User: How can a small helical binder cover a protein surface where oily side chains sit beside charged ones? The target is conjugal transfer protein TraW from Alteromonadaceae.

Target sequence: MKLRMLSVMLLAGSSLLANAIEIKVGDVYPVKEKSMEELIAARIQSADMEQKLLNYTKTFEAGITIPAAAVDKEYAFTPWYVLQEDIRDQNNQVLFPKGFRFNPLTKVRAPGRLVFFDETQVDWVIENSLAGDHLVMTSGDVYTAMEKLKARVYLLDAKTHERLDVSAVPSIYEQKLNDFHFTVNQYAF

Starting minibinder: NDDDDDDFLEEYAEFMENMSFPDLVLAVIAFFLFFPPNNDDDYKEQLEFLIEILTRAYERRKEEGDPNAEQVEKLIKALRQEEQ

Predicted structure:
């Protein structure tokens, strides 16, 4: 099976973990690309390297249309995650059942600000981004955006769109010190 | 910059190292939700980072006689399998 979502969530799962311990080779192993791939619409697939490069290039042509924000808005957002499978301990007892919800921001800090924008908003990003921001383009020509921004730009994928509920652009998701949620700011454009 | 990144990662490592075993499992899941790798080399580097943290947690638990040490060891072994 695919290594993508499966590898992390199933590492502590009793059946897949037991197989991983006993099996010498040949388990599910996809070749992956992209820093912060969870934030990008890249296809995390088991395709060979040539296909992965082709899929990466075609991601620049696909996008998710998200409307420009009509008004400035600030709100709190908790990115609840739902386990897709049971996670079992060493005694084969369920540690966390399938369907268990938790807030990942209680377990790790988000890696800086997430800045969502479309190709019409690149000048806005130039004026408003900070060093260390993770720039996520919702739609448009990513190569042109990267060239203008002098920075890595990711394309928003469907999973990240759904998980973070990105509803208007430009917007910035930030986990402030001592918060366990994103502070989301949408900026009228 | 490099110094800020190193400080962040060390603070995070200290935070994870002191978690209970159930919380360590959730933290590994959460880590890859927010730090997805670019490629296989990044994935292996991230696995090595997590393995280092979990090894510290294992050794501490083993010294203290914590019955959960074996659980942490199995998690380490699972991540090493993924590294292959």
């Amino acid at each position: 099976m695919k290594l993508r979502m499966l590898s992390v969530m199933l590492l502590a799962g009793s059946s897949l973990l037991a197989n991983a311990i006993e099996i010498k080779v040949g388990d599910v192993y996809p070749v992956k690309e992209k820093s912060m791939e969870e934030l990008i619409a890249a296809r995390i697939q088991s395709a060979d390297m040539e296909q992965k490069l082709l899929n990466y290039t075609k991601t620049f042509e696909a996008g998710i249309t998200i409307p420009a924000a009509a008004v400035d808005k600030e709100y709190a957002f908790t990115p609840w995650y739902v386990l897709q499978e049971d996670i079992r301990d060493q005694n084969n007892q369920v540690l966390f059942p399938k369907g268990f919800r938790f807030n990942p921001l209680t377990k790790v800090r988000a890696p800086g600000r997430l800045v969502f924008f479309d190709e019409t908003q690149v000048d806005w990003v130039i004026e408003n981004s900070l060093a260390g921001d993770h720039l996520v383009m919702t739609s448009g020509d990513v190569y042109t955006a990267m060239e203008k921004l002098k920075a890595r730009v990711y394309l928003l994928d469907a999973k990240t769109h759904e998980r973070l509920d990105v509803s208007a652009v430009p917007s910035i998701y930030e986990q402030k010190l001592n918060d366990f949620h994103f502070t989301v700011n949408q900026y009228a454009f | 910059n490099d110094d800020d990144d190193d400080d962040f990662l060390e603070e995070y490592a200290e935070f994870m190292e002191n978690m209970s075993f159930p919380d360590l499992v959730l933290a590994v899941i959460a880590f890859f939700l927010f730090f997805p790798p670019n490629n296989d080399d990044d994935y292996k580097e991230q696995l090595e980072f997590l393995i280092e943290i979990l090894t510290r947690a294992y050794e501490r638990r083993k010294e203290e006689g914590d019955p959960n040490a074996e659980q942490v060891e199995k998690l380490i072994k699972a991540l090493r399998q993924e590294e292959q």

Expert: It has to bury nonpolar surface without stranding charges. At the start, the binder's second helix lays L26, I29, L33 and F34 across a patch that includes TraW's Y81, F96, F100, F102 and P104, while binder D23 forms a salt bridge with TraW's K107. Every structure and binding effect discussed here is computed, not measured.

User: What does L33V/K74Q do to the binder?

Expert: It ranks better and becomes the current lead. V33 keeps TraW's Y81 but trades P104 for R163, and Q74 touches TraW's Q90 as the lysine did. Binder I29 also gains the target's L83 and I87. The shorter valine may let the helix settle closer, though neither mutation is tested alone.

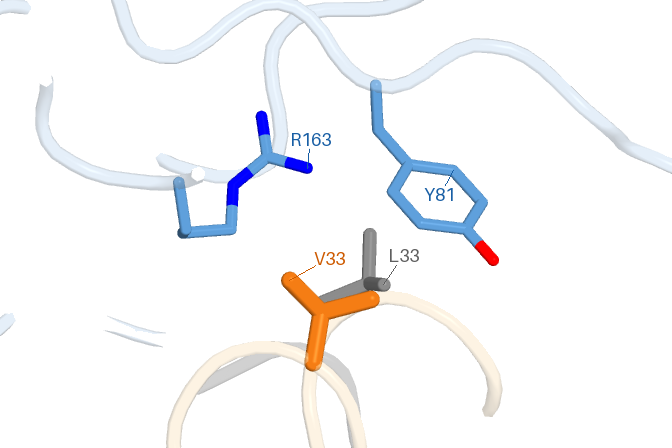
L33V beside target Y81 and R163, with the old side chain gray, the new one orange and target residues blue. In every panel, a dashed line is a polar contact in that particular model; some don't hold up in repeat predictions, and the text doesn't count them.

User: And D23E/L26F/I29L?

Expert: This design ranks far worse. The mutations alter the salt bridge to TraW's K107 and two side chains lying against its aromatic patch. A longer acid, a bulkier ring or different branching could each spoil the fit, but the pose is too uncertain to say what replaces those contacts.

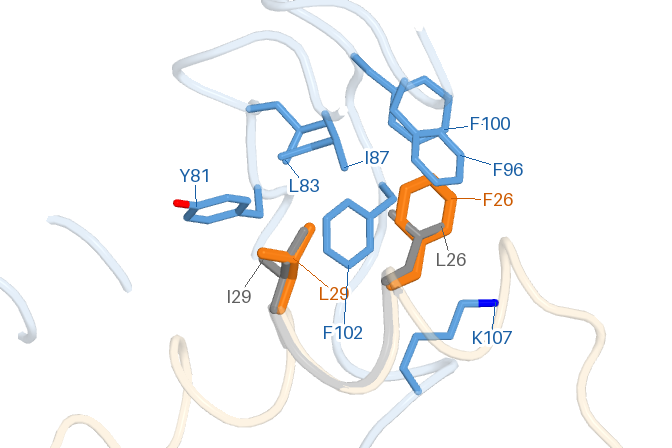
I29L and L26F laid onto the earlier pose, near target Y81, F96, F100 and F102.

User: How does F34L/N38Q/N39S fare?

Expert: It is predicted to boost binding, and all three mutations carry forward. L34 keeps the phenylalanine's contacts with TraW's P79, P104 and L105, exchanging F182 for V108, so leucine appears sufficient for this nonpolar spot. Q38 grazes the target's Y154 and L155, where asparagine had no steady contact, while position 39 still has none. The credit cannot be divided.

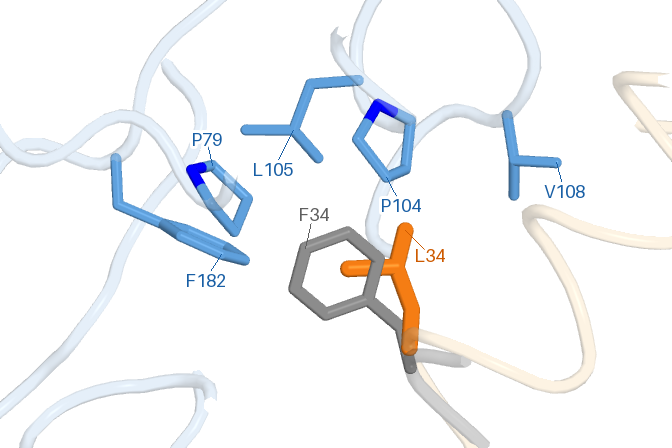
F34L among target P79, P104, L105, V108 and F182.

User: What about L26M/A27F?

Expert: The pair ranks worse than the current lead. M26 keeps the leucine's partners, but F27 meets TraW's V108 where alanine met K107. Binder Y12, F15 and M19 lose their hold on those same target residues, suggesting that the large ring crowds out its neighbours.

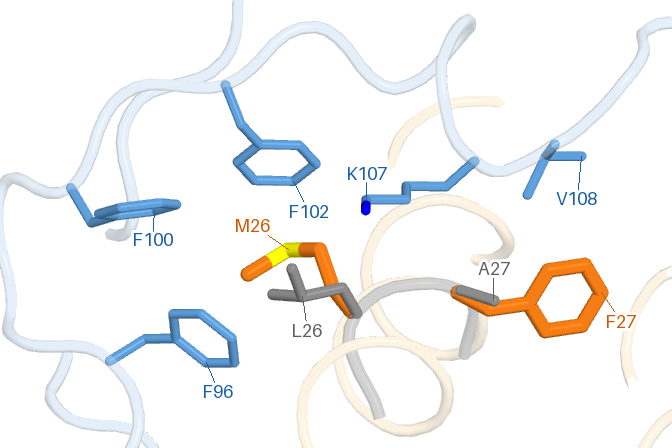
L26M and A27F near target F96, F100, F102, K107 and V108.

User: What happens with F35Y/L79A?

Expert: Predicted binding diminishes. Y35 keeps TraW's A110 and P111 but loses V108, and its hydroxyl may suit this nonpolar stretch poorly. A79 gives up a faint touch on the target's L17 and could also loosen the binder's fold. A new salt bridge from binder D42 to TraW's R152 does not compensate.

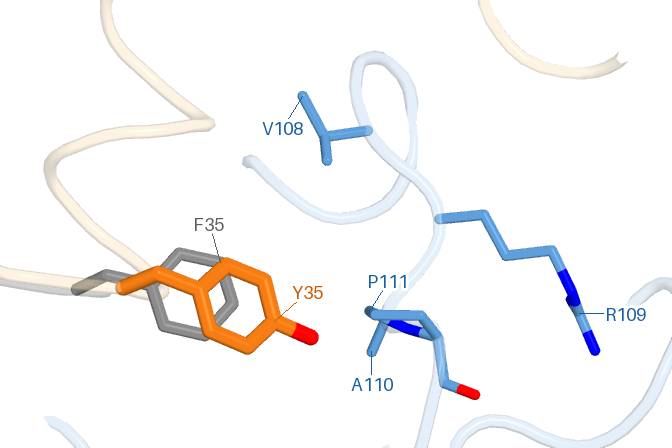
F35Y beside target V108, R109, A110 and P111.

User: How about A27K/Q38K?

Expert: That ranks far worse. K27 hydrogen-bonds to the backbone of TraW's K107, and K38 rests against the target's Y154 but no longer L155. The binder adopts a different pose altogether, perhaps because a long, positive side chain is hard to accommodate where alanine sat beside a target lysine.

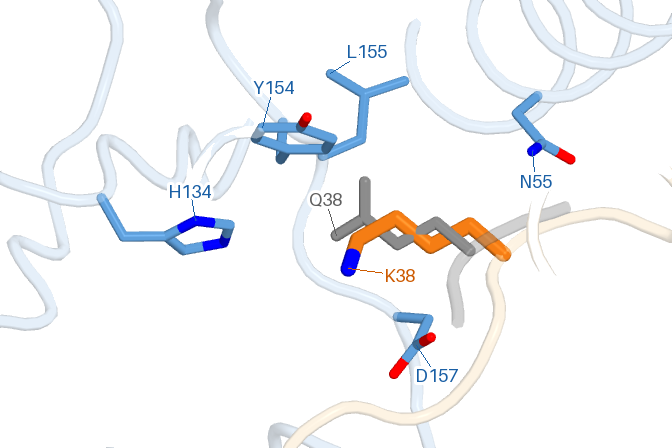
Q38K near target H134, Y154, L155 and D157.

User: Where does Q38L/E83D land?

Expert: It ranks worse. L38 leans on TraW's Y154, drops the light contact with L155 and lacks glutamine's ability to hydrogen-bond. Position 83 has no steady target contact with either acid, although aspartate generally supports a helix less well. Either mutation could be responsible.

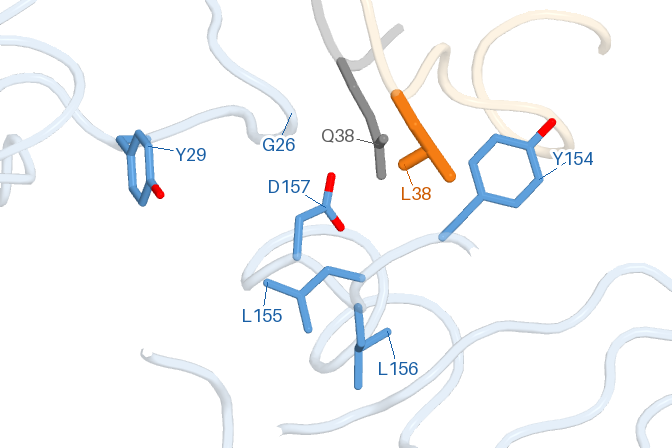
Q38L near target Y154, L155 and D157.

User: And Y43R/E82A?

Expert: The ranking is about the same, so the current lead stays. Neither position holds the target steadily before or after. Binder D6 picks up TraW's K2 and binder V25 regains its F96, without evident benefit.

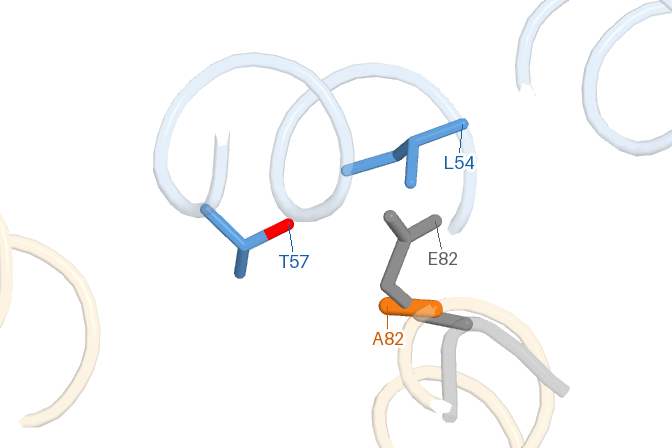
E82A with target L54 and T57.

User: What comes of A27L/F35L?

Expert: It is predicted to diminish binding greatly. L27 moves from TraW's K107 to V108, while L35 keeps the target's P111 but swaps V108 and A110 for L10 and L11. Binder F8, Y12 and F15, all in the first helix, lose target contacts. This resembles the design containing A27F and again suggests crowding, though F35L may contribute.

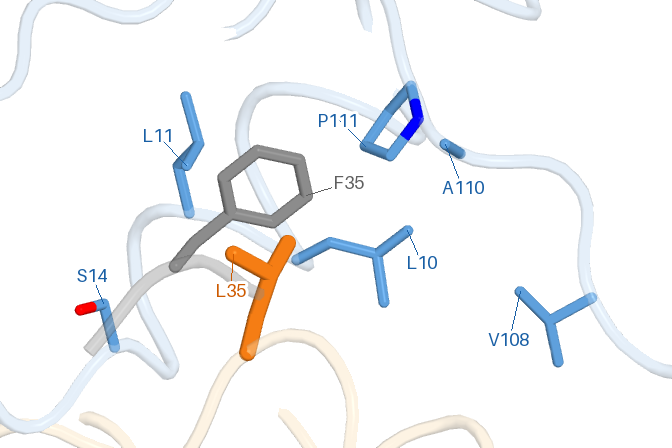
F35L among target L10, L11, V108, A110 and P111.

User: What does D2E do?

Expert: Predicted binding is essentially unchanged, and the mutation is not kept. Both acids sit in the binder's opening loop without a steady partner on TraW, so the extra length seems to matter little.

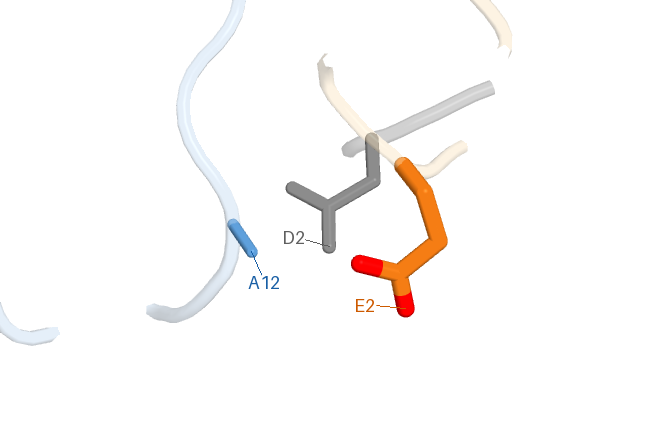
D2E with target A12.

User: And Y12N?

Expert: This design ranks better and takes over as the current lead. Tyrosine rested on TraW's V108, whereas asparagine lies against R109 and hydrogen-bonds to its backbone. Binder E11 gains a salt bridge with that arginine, and binder F15 reaches the target's T106. The gain belongs to this single mutation, probably because a small amide both finds a backbone partner and lets the first helix settle against the loop.

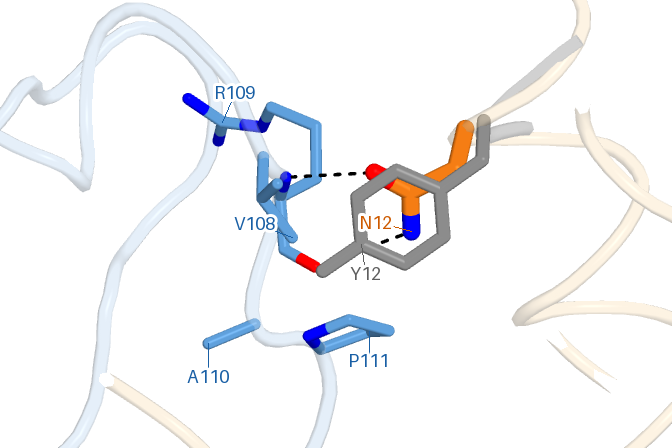
Y12N beside target V108, R109, A110 and P111.

User: How does L26M/L79S compare?

Expert: It ranks far worse. M26 retains TraW's F96, F100, F102 and K107, but binder I29 loses the target's Y81. Position 79 has no steady target contact before or after. Flexible methionine may fit less snugly, or serine may weaken the binder's fourth helix; the contacts do not settle which.

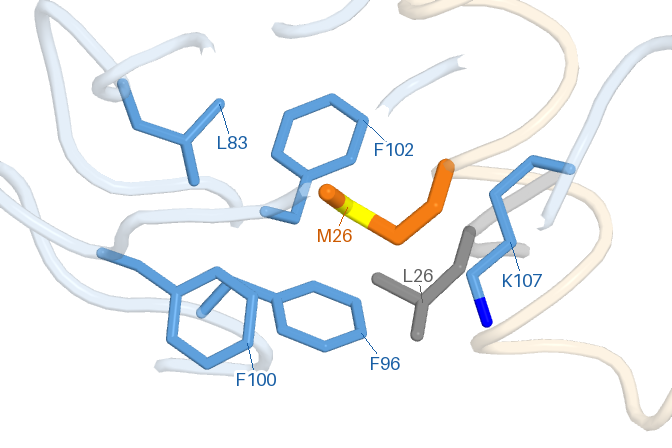
L26M among target L83, F96, F100, F102 and K107.

User: What about L79H?

Expert: It is predicted to diminish binding. Neither side chain steadily touches TraW, so direct contacts offer no explanation. Designs with alanine, serine or histidine here all rank worse, which suggests that leucine supports the binder's own structure.

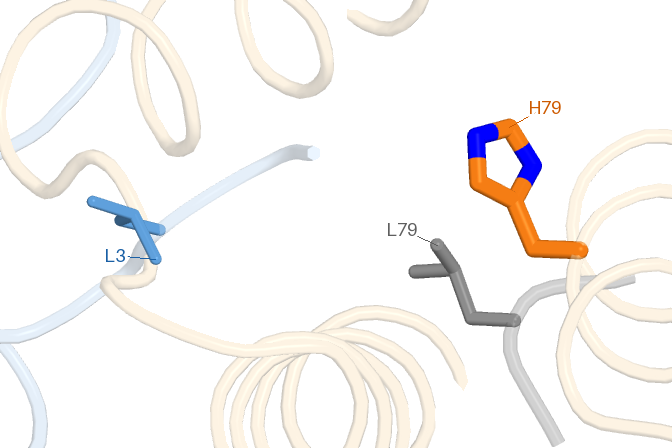
L79H with target L3.

User: What is the effect of D4E?

Expert: The design ranks level with the current lead and is set aside. Either acid only brushes TraW's G132, which has no side chain to pair with.

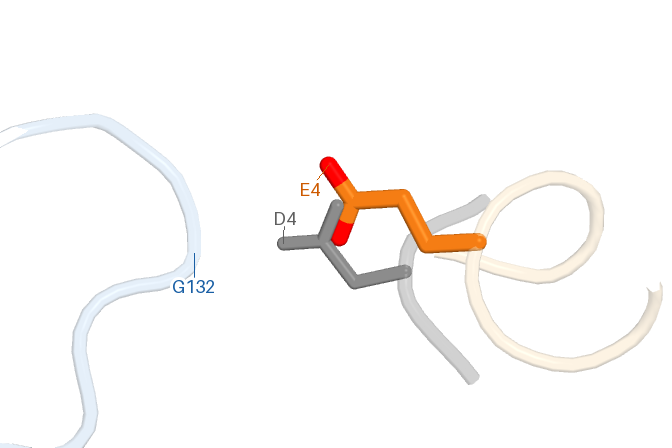
D4E beside target G132.

User: And V33P/F35K?

Expert: A large drop in binding is predicted. P33 keeps TraW's Y81 but loses R163, and proline tends to distort helices. K35 replaces nonpolar contact at the target's A110 with a hydrogen bond to Y154, while binder F31 loses TraW's V108. Both mutations plausibly unsettle the end of the second helix.

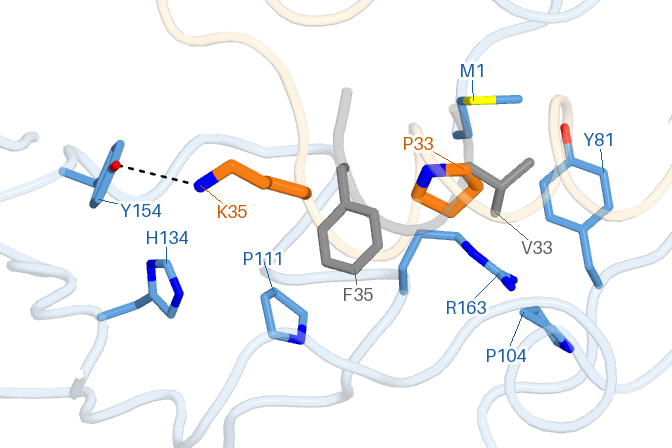
V33P and F35K near target Y81, P111, Y154 and R163.

User: How does D23K/F32Y do?

Expert: It ranks worse. K23 still touches TraW's K107, but like charges now replace the salt bridge. Y32 skims the target's M9, where phenylalanine had no steady contact. The charge reversal is the likelier cause, though it is not isolated.

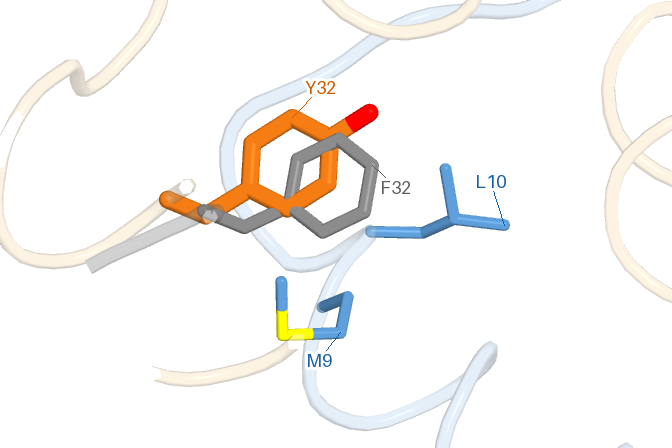
F32Y near target M9 and L10.

User: What about F49M/N68E?

Expert: The pair ranks better and becomes the current lead. Neither position, in the third and fourth helices respectively, steadily contacts TraW before or after. The pose shifts and binder L34 regains the target's P79. An effect through the binder's fold is possible, but the contacts leave the gain largely unexplained.

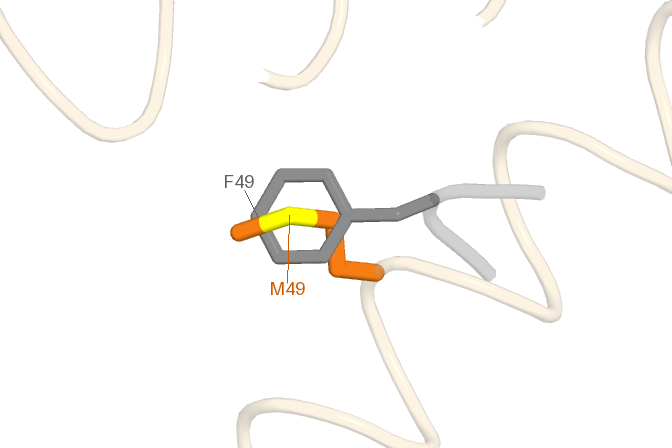
F49M, with no target residue close enough to be drawn.

User: Which design is best overall?

Expert: That one, carrying Y12N/L33V/F34L/N38Q/N39S/F49M/N68E/K74Q. It ranks far better than the start, and its interface is predicted with confidence.

Final sequence: NDDDDDDFLEENAEFMENMSFPDLVLAVIAFFVLFPPQSDDDYKEQLEMLIEILTRAYERRKEEGDPEAEQVEQLIKALRQEEQ

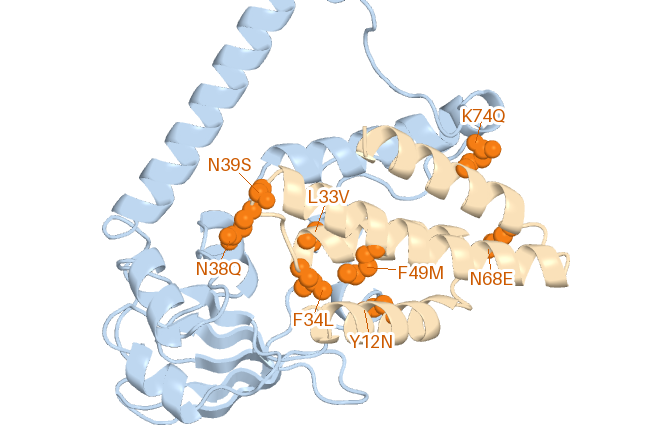
The final complex, with the target pale blue, the binder pale orange and side chains that differ from the start as orange spheres.

User: What does this target want from a binder?

Expert: The predictions favor a nonpolar second helix with polar contacts around it. Binder L26 and I29 cover TraW's aromatic patch, and F21, P22 and V25 meet its L95. Moderate aliphatic side chains suit binder positions 33 and 34, with valine against the target's Y81 and R163 and leucine against its P79, P104, L105 and F182. Phenylalanine is preferred at binder position 35, beside TraW's A110.

Around that core, the favored design has aspartate at 23 for TraW's K107, and a small amide at 12 and glutamate at 11 for its R109, with binder F15 lying along the same loop. Binder Q38 hydrogen-bonds to the backbone of target L155, while binder D40 and D42 pair with TraW's K2 and R152.

The predictions argue against replacing binder L79. They also discourage anything large in place of A27, methionine at 26, positive charge at 23 or 35, proline at 33, and lysine or leucine at 38, although those warnings all come from designs with several mutations at once.